# A nanobody against a Sphingomonas DUF6894 family protein

The surface covered by this nanobody, on a DUF6894 family protein from Sphingomonas, combined an acidic loop, hydrophobic side chains on the neighboring strands, and one face of a helix. All structures and binding outcomes described here came from computation, and none was measured.

Target sequence: MPRFFLHIDDGTQRIEDEEGSDLPDLAAAREEALSAARQLWAAAILRQQDIGSRRFVIAGGDASVVEMVEMDDALPRSLLDRLKTRTRT

Starting nanobody: EVQLVESGGGLVQPGGSLRLSCAASGFTFSRNAMAWYRQAPGKGRELVAGIYRSGSTKYADSVKGRFTISRDNAKNTLYLQMNSLRPEDTAVYYCAAILLSYGFHEELIVYWGQGTLVTVSS

Computed backbone of the complex, before any changes:
């Protein structure tokens, strides 16, 4: 089973996924990153903190980047639609 | 609802032992690195011990050889065995869940418990 690393990149620094996960394919790795993104969103909301420019960088065992997952990809569609119609507060 | 509920704190004499437990619910416990943090009065919160999803562990130097972190993924429970307790171990101890395996950075903690007080005094 291939190993994927779900690093977090905030535009200036990379927070490494130190152990990675054995997952069957990229689709499973993407789902794991979305699950992690949902946890980050929930924590940030509860703490009244911004997520900033964070994104997930999915890398394989050879350290090659195979996909990026944006934090917004983990949000429900209805929330994204509401945010697109608002001025930043 | 996600909950981390600590138990096992109390008053103990120097040289004594306590075992802390943290019952987790509302999330997939086995997918998180877990840790114990503590906060003494007037001080910042510090890492005591961490345990990765693989079972690999980290300890603060001040507790190495005295404290043992462990986890039971079948029971969704994190443990801290504290032996040879000293007055400087007095603190509120917090259970924490860390996103995946990004190390024990406080800013990556996604869930905190309410804490359990440990007092080491004669």
């Amino acid at each position: 089973m291939p190993r994927f690393f779900l690093h977090i990149d905030d535009g200036t620094q990379r927070i490494e996924d130190e152990e990675g996960s054995d997952l069957p394919d990229l689709a499973a790795a993407r789902e794991e990153a979305l699950s992690a993104a949902r946890q980050l969103w929930a924590a940030a909301i509860l703490r009244q903190q911004d997520i900033g420019s964070r994104r997930f960088v999915i890398a394989g065992g050879d350290a090659s980047v195979v996909e990026m997952v944006e934090m917004d990809d983990a949000l429900p569609r209805s929330l994204l639609d509401r945010l697109k119609t608002r001025t930043r507060t | 609802e996600v909950q981390l509920v600590e138990s096992g704190g109390g008053l103990v004499q120097p040289g004594g032992s306590l075992r802390l437990s943290c019952a987790a619910s509302g999330f997939t416990f086995s997918r998180n690195a877990m840790a114990w943090y503590r906060q003494a009065p007037g001080k910042g919160r510090e890492l005591v011990a961490g345990i990765y999803r693989s079972g690999s562990t980290k300890y603060a130097d001040s507790v190495k050889g005295r404290f043992t972190i462990s986890r039971d993924n079948a029971k969704n429970t994190l443990y801290l065995q504290m032996n040879s307790l000293r007055p400087e171990d007095t603190a509120v101890y917090y259970c924490a869940a860390i996103l995946l395996s990004y190390g024990f950075h406080e800013e990556l903690i996604v869930y905190w418990g309410q804490g359990t007080l440990v007092t080491v005094s004669s």

Numbering is sequential along each chain and follows no antibody scheme. At the start, the binder's CDR2 lay against target Glu18 to Ser21, its CDR3 stretched from the strand around target Leu6 to the helix, and its Arg31 formed a salt bridge with target Glu32. Each variant was made from the best design so far, called the current lead, and compared with it.

## CDR3 and the target's strand edge

The first edit changed binder tyrosine 102 to histidine. The tyrosine had hydrogen-bonded to the backbone of target Leu6 and rested against Leu6, Ile8, Ile15, Glu16 and Asp17. The predicted binding verdict was favorable, and the variant became the current lead.

His102 kept the hydrogen bond and all the packing except that with target Leu6, so a smaller ring may have fitted this site more easily. Binder Ser56 and Lys58 gained polar contacts with target Glu19 and Glu18, respectively, while binder Ser54 and Ser101 each lost a bond to Glu19.

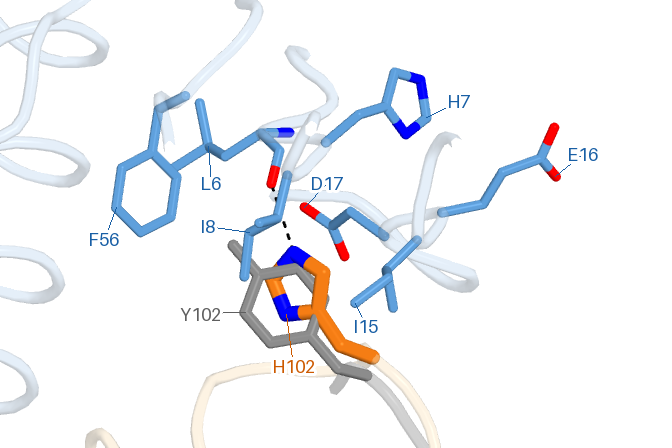
Binder tyrosine 102 to histidine, with the old side chain gray, the new one orange, and target residues including Leu6, Ile8 and Ile15 blue. These views use one predicted model apiece and draw its polar contacts as dashes; the text follows the consensus of the predictions, so the two can differ.

The next variant combined binder asparagine 32 to glutamate, histidine 102 to glutamine and tyrosine 111 to phenylalanine. His102 had held the target's strand edge, whereas Asn32 had only grazed target Gln39, and Tyr111 target Gln39 and Arg47. Predicted recognition of the target was far poorer than in the current lead. No reliable pose emerged, so contacts could not show which edit was responsible.

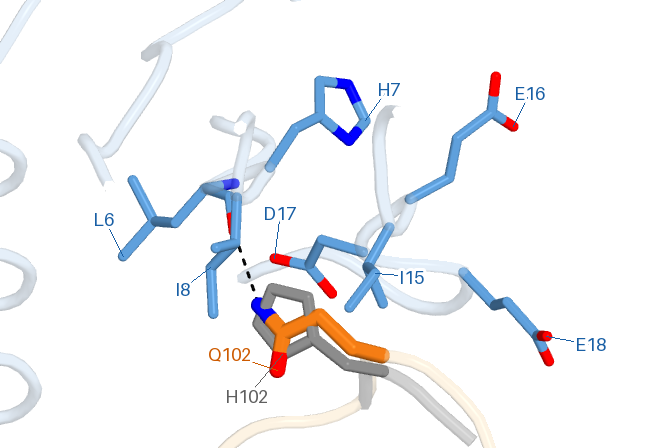
Binder histidine 102 to glutamine, beside target Leu6 to Ile8 and Ile15 to Glu18.

Binder tyrosine 52 to asparagine, histidine 102 to arginine and glycine 103 to tyrosine came together. Tyr52 had hydrogen-bonded to target Glu18 and leaned on Glu18 and Glu19, His102 had bonded to target Leu6, and Gly103 had brushed target Glu18. The computed outcome for binding was a decline. The binder could not be placed with confidence, leaving crowding by two larger neighboring side chains as only one possibility.

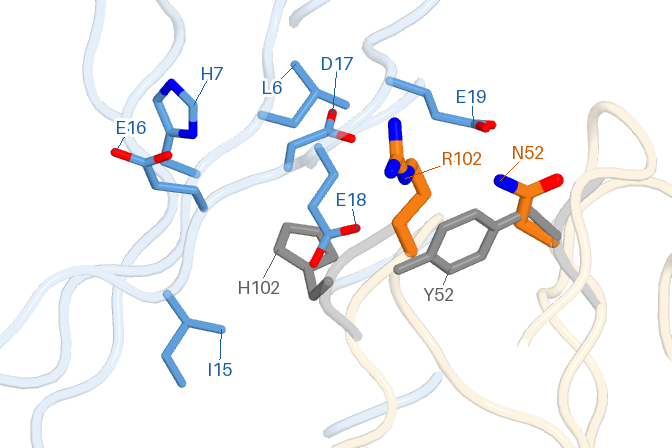
Binder histidine 102 to arginine and tyrosine 52 to asparagine, overlaid on the earlier pose near target Leu6 and Ile15 to Glu19.

Binder leucine 100 to isoleucine altered a side chain that lay against target Leu6. The modelled verdict was that binding worsened. There was no dependable pose to inspect. Because the two residues are isomers, shape was the likely cause: isoleucine branches next to the backbone and may have constrained the loop.

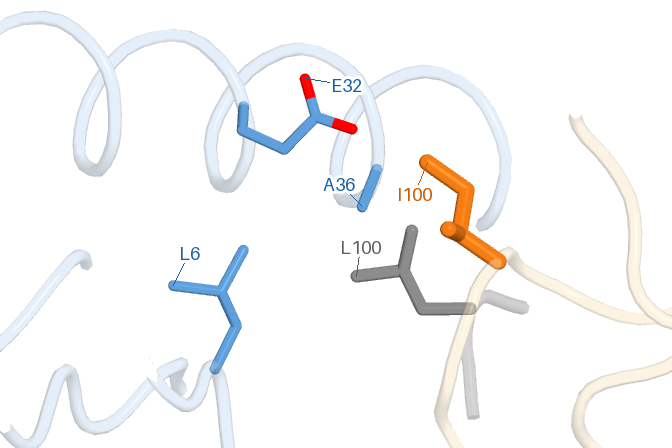
Binder leucine 100 to isoleucine, with target Leu6, Glu32 and Ala36.

Another variant carried binder serine 56 to threonine, serine 101 to phenylalanine and leucine 108 to phenylalanine. Ser56 had hydrogen-bonded to target Glu19, Ser101 had paired backbones with target Glu18 while touching Glu19, and Leu108 had skimmed target Ile8 and Ile15. Predicted binding deteriorated against the current lead. The pose was uncertain, and although the new rings may have lacked room, no edit could be singled out.

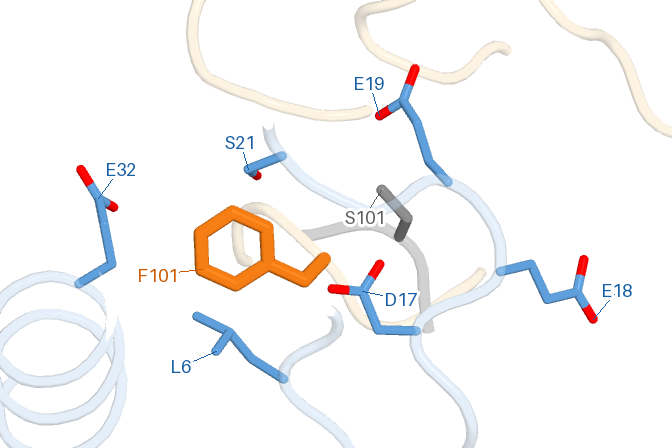
Binder serine 101 to phenylalanine, near target Asp17, Glu18, Glu19 and Ser21.

## CDR3 between the loop and the helix

Binder leucine 108 to valine shortened the side chain that had made only glancing contact with target Ile8 and Ile15. For this edit the computed binding verdict was favorable, and it was carried forward with His102.

Val108 settled against target Ile15, suggesting that a compact hydrophobic group suited the space. Binder Ser54 regained its backbone bond to target Glu19, while binder Ser56 and Lys58 lost their bonds to the acidic loop.

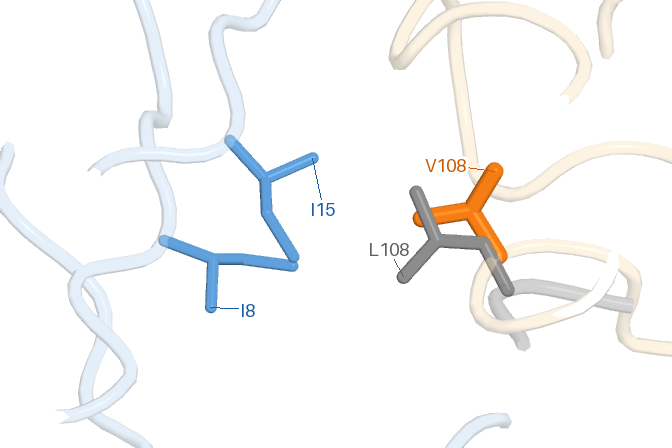
Binder leucine 108 to valine, with target Ile8 and Ile15.

Binder isoleucine 109 to glutamate placed a charge on a residue whose backbone hydrogen-bonded to target Arg47. Recognition was predicted to be much poorer than in the current lead, and no trustworthy pose was found. A nearby arginine did not ensure a useful salt bridge. The hydrophobic side chain may instead have been needed to support the fold of CDR3.

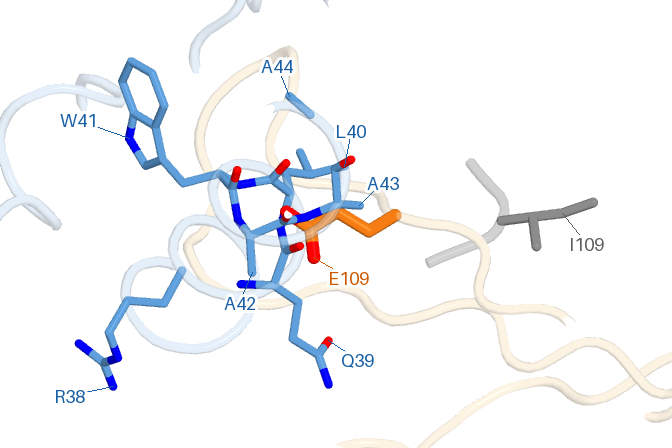
Binder isoleucine 109 to glutamate, overlaid on the earlier pose beside target Arg38 to Ala44.

Binder leucine 99 to isoleucine, leucine 100 to tryptophan and histidine 102 to asparagine were tried together. Leu99 had nestled against target Ala36, Leu40 and Phe56, Leu100 against target Leu6 and Ala36, and His102 between the target's strand and loop. The expected outcome for binding was a steep decline.

Ile99 exchanged target Phe56 for Gln39, and Trp100 reached target Ser21 and Glu32. Asn102 bonded to the backbones of target Leu6 and Ile15 but packed only against Ile8. Poorer hydrophobic fit may have outweighed the added bond, though the edits were not separated.

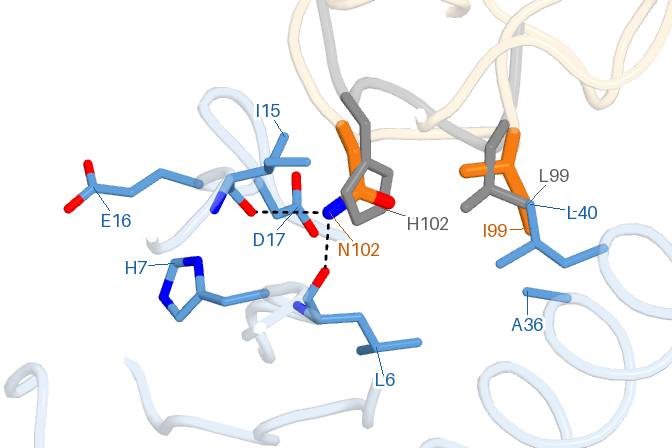
Binder histidine 102 to asparagine and leucine 99 to isoleucine, with target residues including Leu6, Ile15, Ala36 and Leu40.

## Along the acidic loop

The next edits were binder serine 54 to tyrosine, serine 101 to aspartate and tyrosine 111 to phenylalanine. Ser54 had bonded to target Glu19 through both backbone and side chain, Ser101 had lain along target Glu18 and Glu19, and Tyr111 had brushed the target helix. The predicted verdict was sharply worsened binding.

Tyr54 lost those bonds and scarcely reached the loop. Asp101 kept the backbone pairing but brought negative charge close to target Asp17 and Glu19, while Phe111 met target Gln39. Repulsion and the lost bonds were both plausible causes.

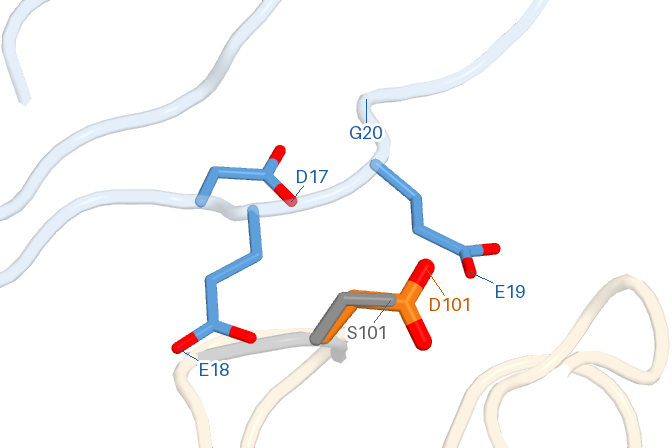
Binder serine 101 to aspartate, beside target Asp17 to Gly20.

Binder histidine 102 to methionine replaced the ring that bonded to target Leu6 and contacted Ile8 and Ile15 to Asp17. Modelled binding held about steady, and the current lead stayed. Met102 lost the hydrogen bond but reached target His7 and Phe56, and binder Arg53 gained a salt bridge with target Asp17. These gains may have offset the loss.

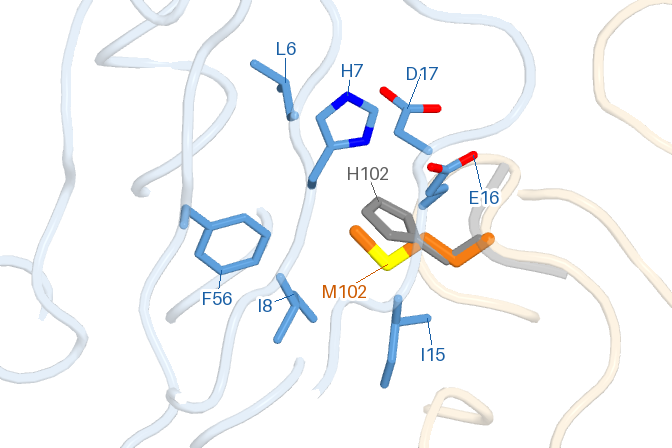
Binder histidine 102 to methionine, among target His7, Ile8, Ile15, Asp17 and Phe56.

Binder leucine 100 to glycine, glycine 103 to serine and glutamate 107 to glycine followed. Leu100 had contacted target Leu6 and Ala36, while Gly103 had just reached target Glu18, and Glu107 target Ile15, Leu40 and Arg54. For this combination the predicted binding verdict was neutral, and it was not kept.

Gly100 made no lasting contact, but Ser103 paired backbones with target Glu16, and the backbone of Gly107 bonded to target Arg54. The new bonds possibly compensated for the missing leucine.

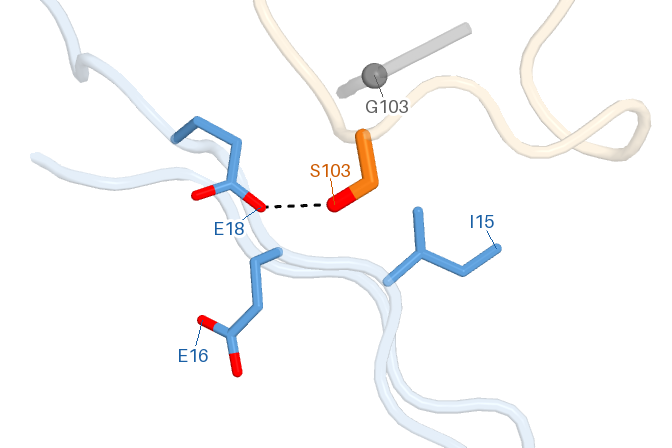
Binder glycine 103 to serine, with target Ile15, Glu16 and Glu18.

Binder tyrosine 52 to phenylalanine removed the hydroxyl from a residue that bonded to target Glu18 and rested on Glu19. Computed recognition was roughly equal to that of the current lead, which was retained. Phe52 lay against both glutamates, suggesting that the ring mattered more than its hydrogen bond.

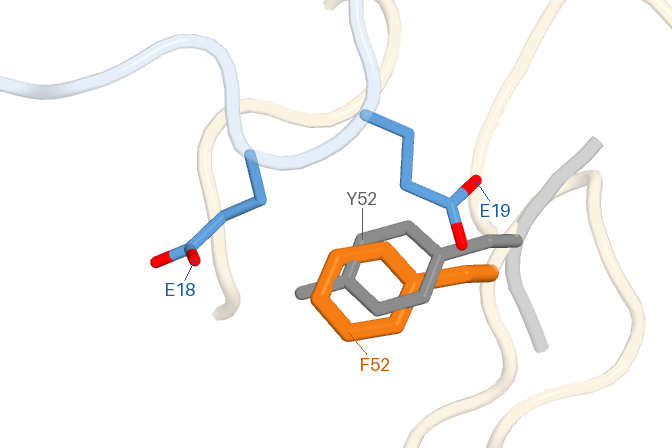
Binder tyrosine 52 to phenylalanine, with target Glu18 and Glu19.

Binder serine 56 to glutamate changed a residue that by now hardly met target Glu19. The predicted outcome for binding was essentially no change, and the edit was dropped. Glu56 had no stable target contact and could probably turn its charge toward solvent. Binder Arg53 meanwhile gained salt bridges with target Asp17 and Glu19, without a net benefit.

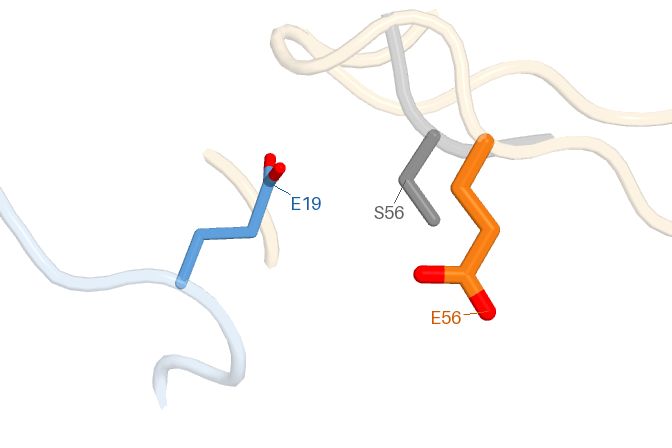
Binder serine 56 to glutamate, with target Glu19.

## The flanks of CDR3

One variant joined binder leucine 100 to phenylalanine, serine 101 to asparagine and glutamate 107 to aspartate. Leu100 had sat against target Leu6 and Ala36, Ser101 had paired with target Glu18, and Glu107 had made only faint contacts. The computed verdict was greatly worsened binding.

Phe100 left target Leu6 for Glu32, and Asp107 remained peripheral. Asn101 bonded to the backbone of target Gly20, while binder Arg53 lost its own bond there and binder Ser54 lost its backbone bond to target Glu19. The larger residues at 100 and 101 may have displaced CDR2.

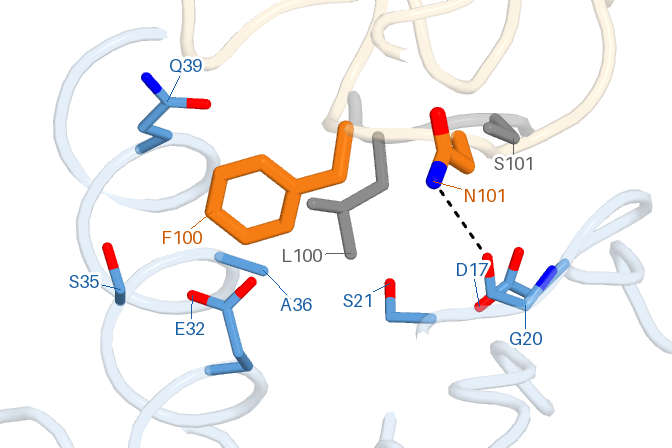
Binder serine 101 to asparagine and leucine 100 to phenylalanine, near target Gly20, Ser21, Glu32 and Ala36.

Binder tyrosine 111 to phenylalanine was then tried alone, at a position that lightly touched target Gln39 and Arg47. Predicted binding held level with the current lead, and tyrosine stayed. Phe111 packed against target Gln39 to little effect, which suggested that the two earlier variants containing it had suffered mainly from their other edits.

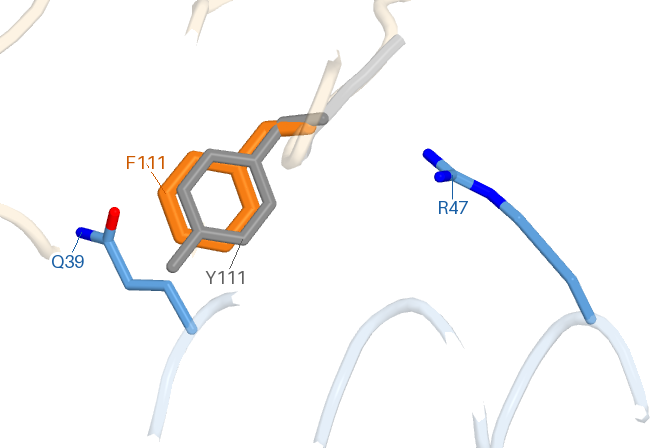
Binder tyrosine 111 to phenylalanine, with target Gln39 and Arg47.

Binder glutamate 107 to aspartate, isoleucine 109 to valine and valine 110 to leucine came next. Glu107 had grazed target Ile15, Leu40 and Arg54, the Ile109 backbone had bonded to target Arg47, and Val110 had rested on target Gln39. Taken together, the edits drew a favorable predicted binding verdict, and all three entered the current lead.

Asp107 lay against target Arg54 and bonded to it through its own backbone. Val109 kept the bond to target Arg47, and Leu110 added another while covering target Gln39 and Leu40. Binder Gly103 also paired with target Glu16, although binder Tyr52 lost its bond to target Glu18. CDR3 probably seated more closely, but no single edit could take the credit.

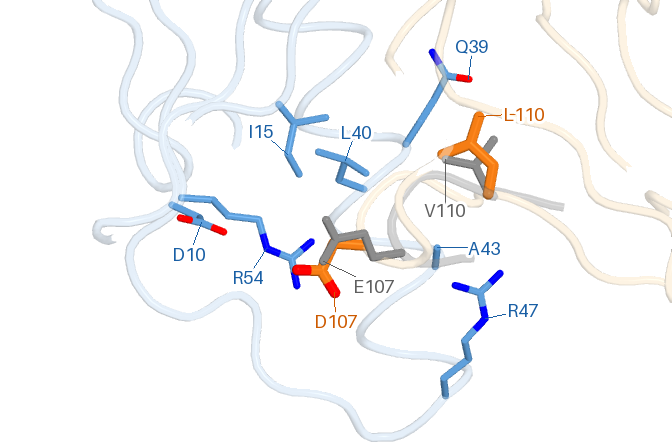
Binder valine 110 to leucine and glutamate 107 to aspartate, with target residues including Gln39, Leu40, Arg47 and Arg54.

## The CDR2 turn

Binder arginine 53 to tyrosine replaced a residue that hydrogen-bonded to target Glu19, Ser21 and the backbone of Gly20. Modelled recognition was far poorer than in the current lead. Tyr53 merely brushed target Glu19, and binder Ser101, Gly103 and His105 also lost contacts with the loop. Arginine's long, positive, hydrogen-donating side chain had probably steadied this acidic region for both CDRs.

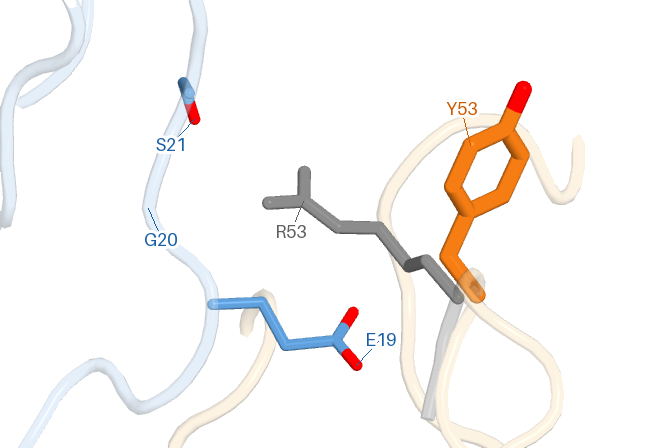
Binder arginine 53 to tyrosine, with target Glu19, Gly20 and Ser21.

## The whole interface

The best design carried tyrosine 102 to histidine, glutamate 107 to aspartate, leucine 108 to valine, isoleucine 109 to valine and valine 110 to leucine. It was predicted to bind far better than the starting nanobody, with a confidently modelled interface.

Final nanobody: EVQLVESGGGLVQPGGSLRLSCAASGFTFSRNAMAWYRQAPGKGRELVAGIYRSGSTKYADSVKGRFTISRDNAKNTLYLQMNSLRPEDTAVYYCAAILLSHGFHEDVVLYWGQGTLVTVSS

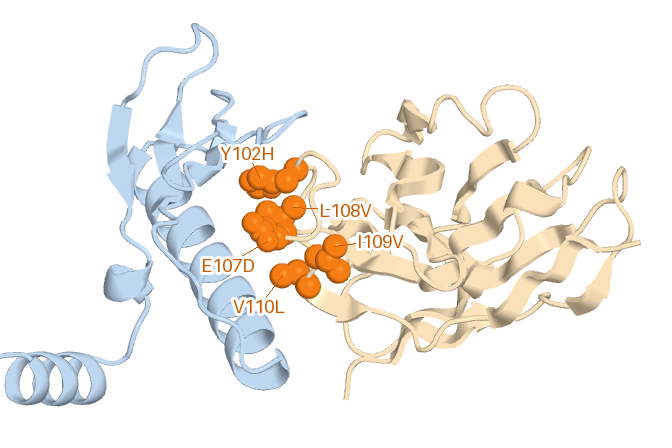
The final complex, with the target pale blue, the binder pale orange, and side chains that differ from the start as orange spheres.

At the target's acidic loop, the predictions favored binder Arg53 and small hydrogen-bonding serines at 54 and 101, with either tyrosine or phenylalanine at 52. At the strand edge, they preferred histidine to tyrosine at binder position 102, and methionine did about as well as histidine. Elsewhere they favored aliphatic side chains: binder Leu99 against target Ala36, Leu40 and Phe56, and binder Val108 against target Ile15. Binder Asp107, Val109 and Leu110 were favored as a set, offering backbone bonds to target Arg54 and Arg47 and packing along the helix.

The predictions disfavored tyrosine at binder position 53, isoleucine at 100 and glutamate at 109, each tested alone. Aromatic residues at 100 and larger or acidic residues at 101 also looked best avoided, though that evidence came only from combined edits.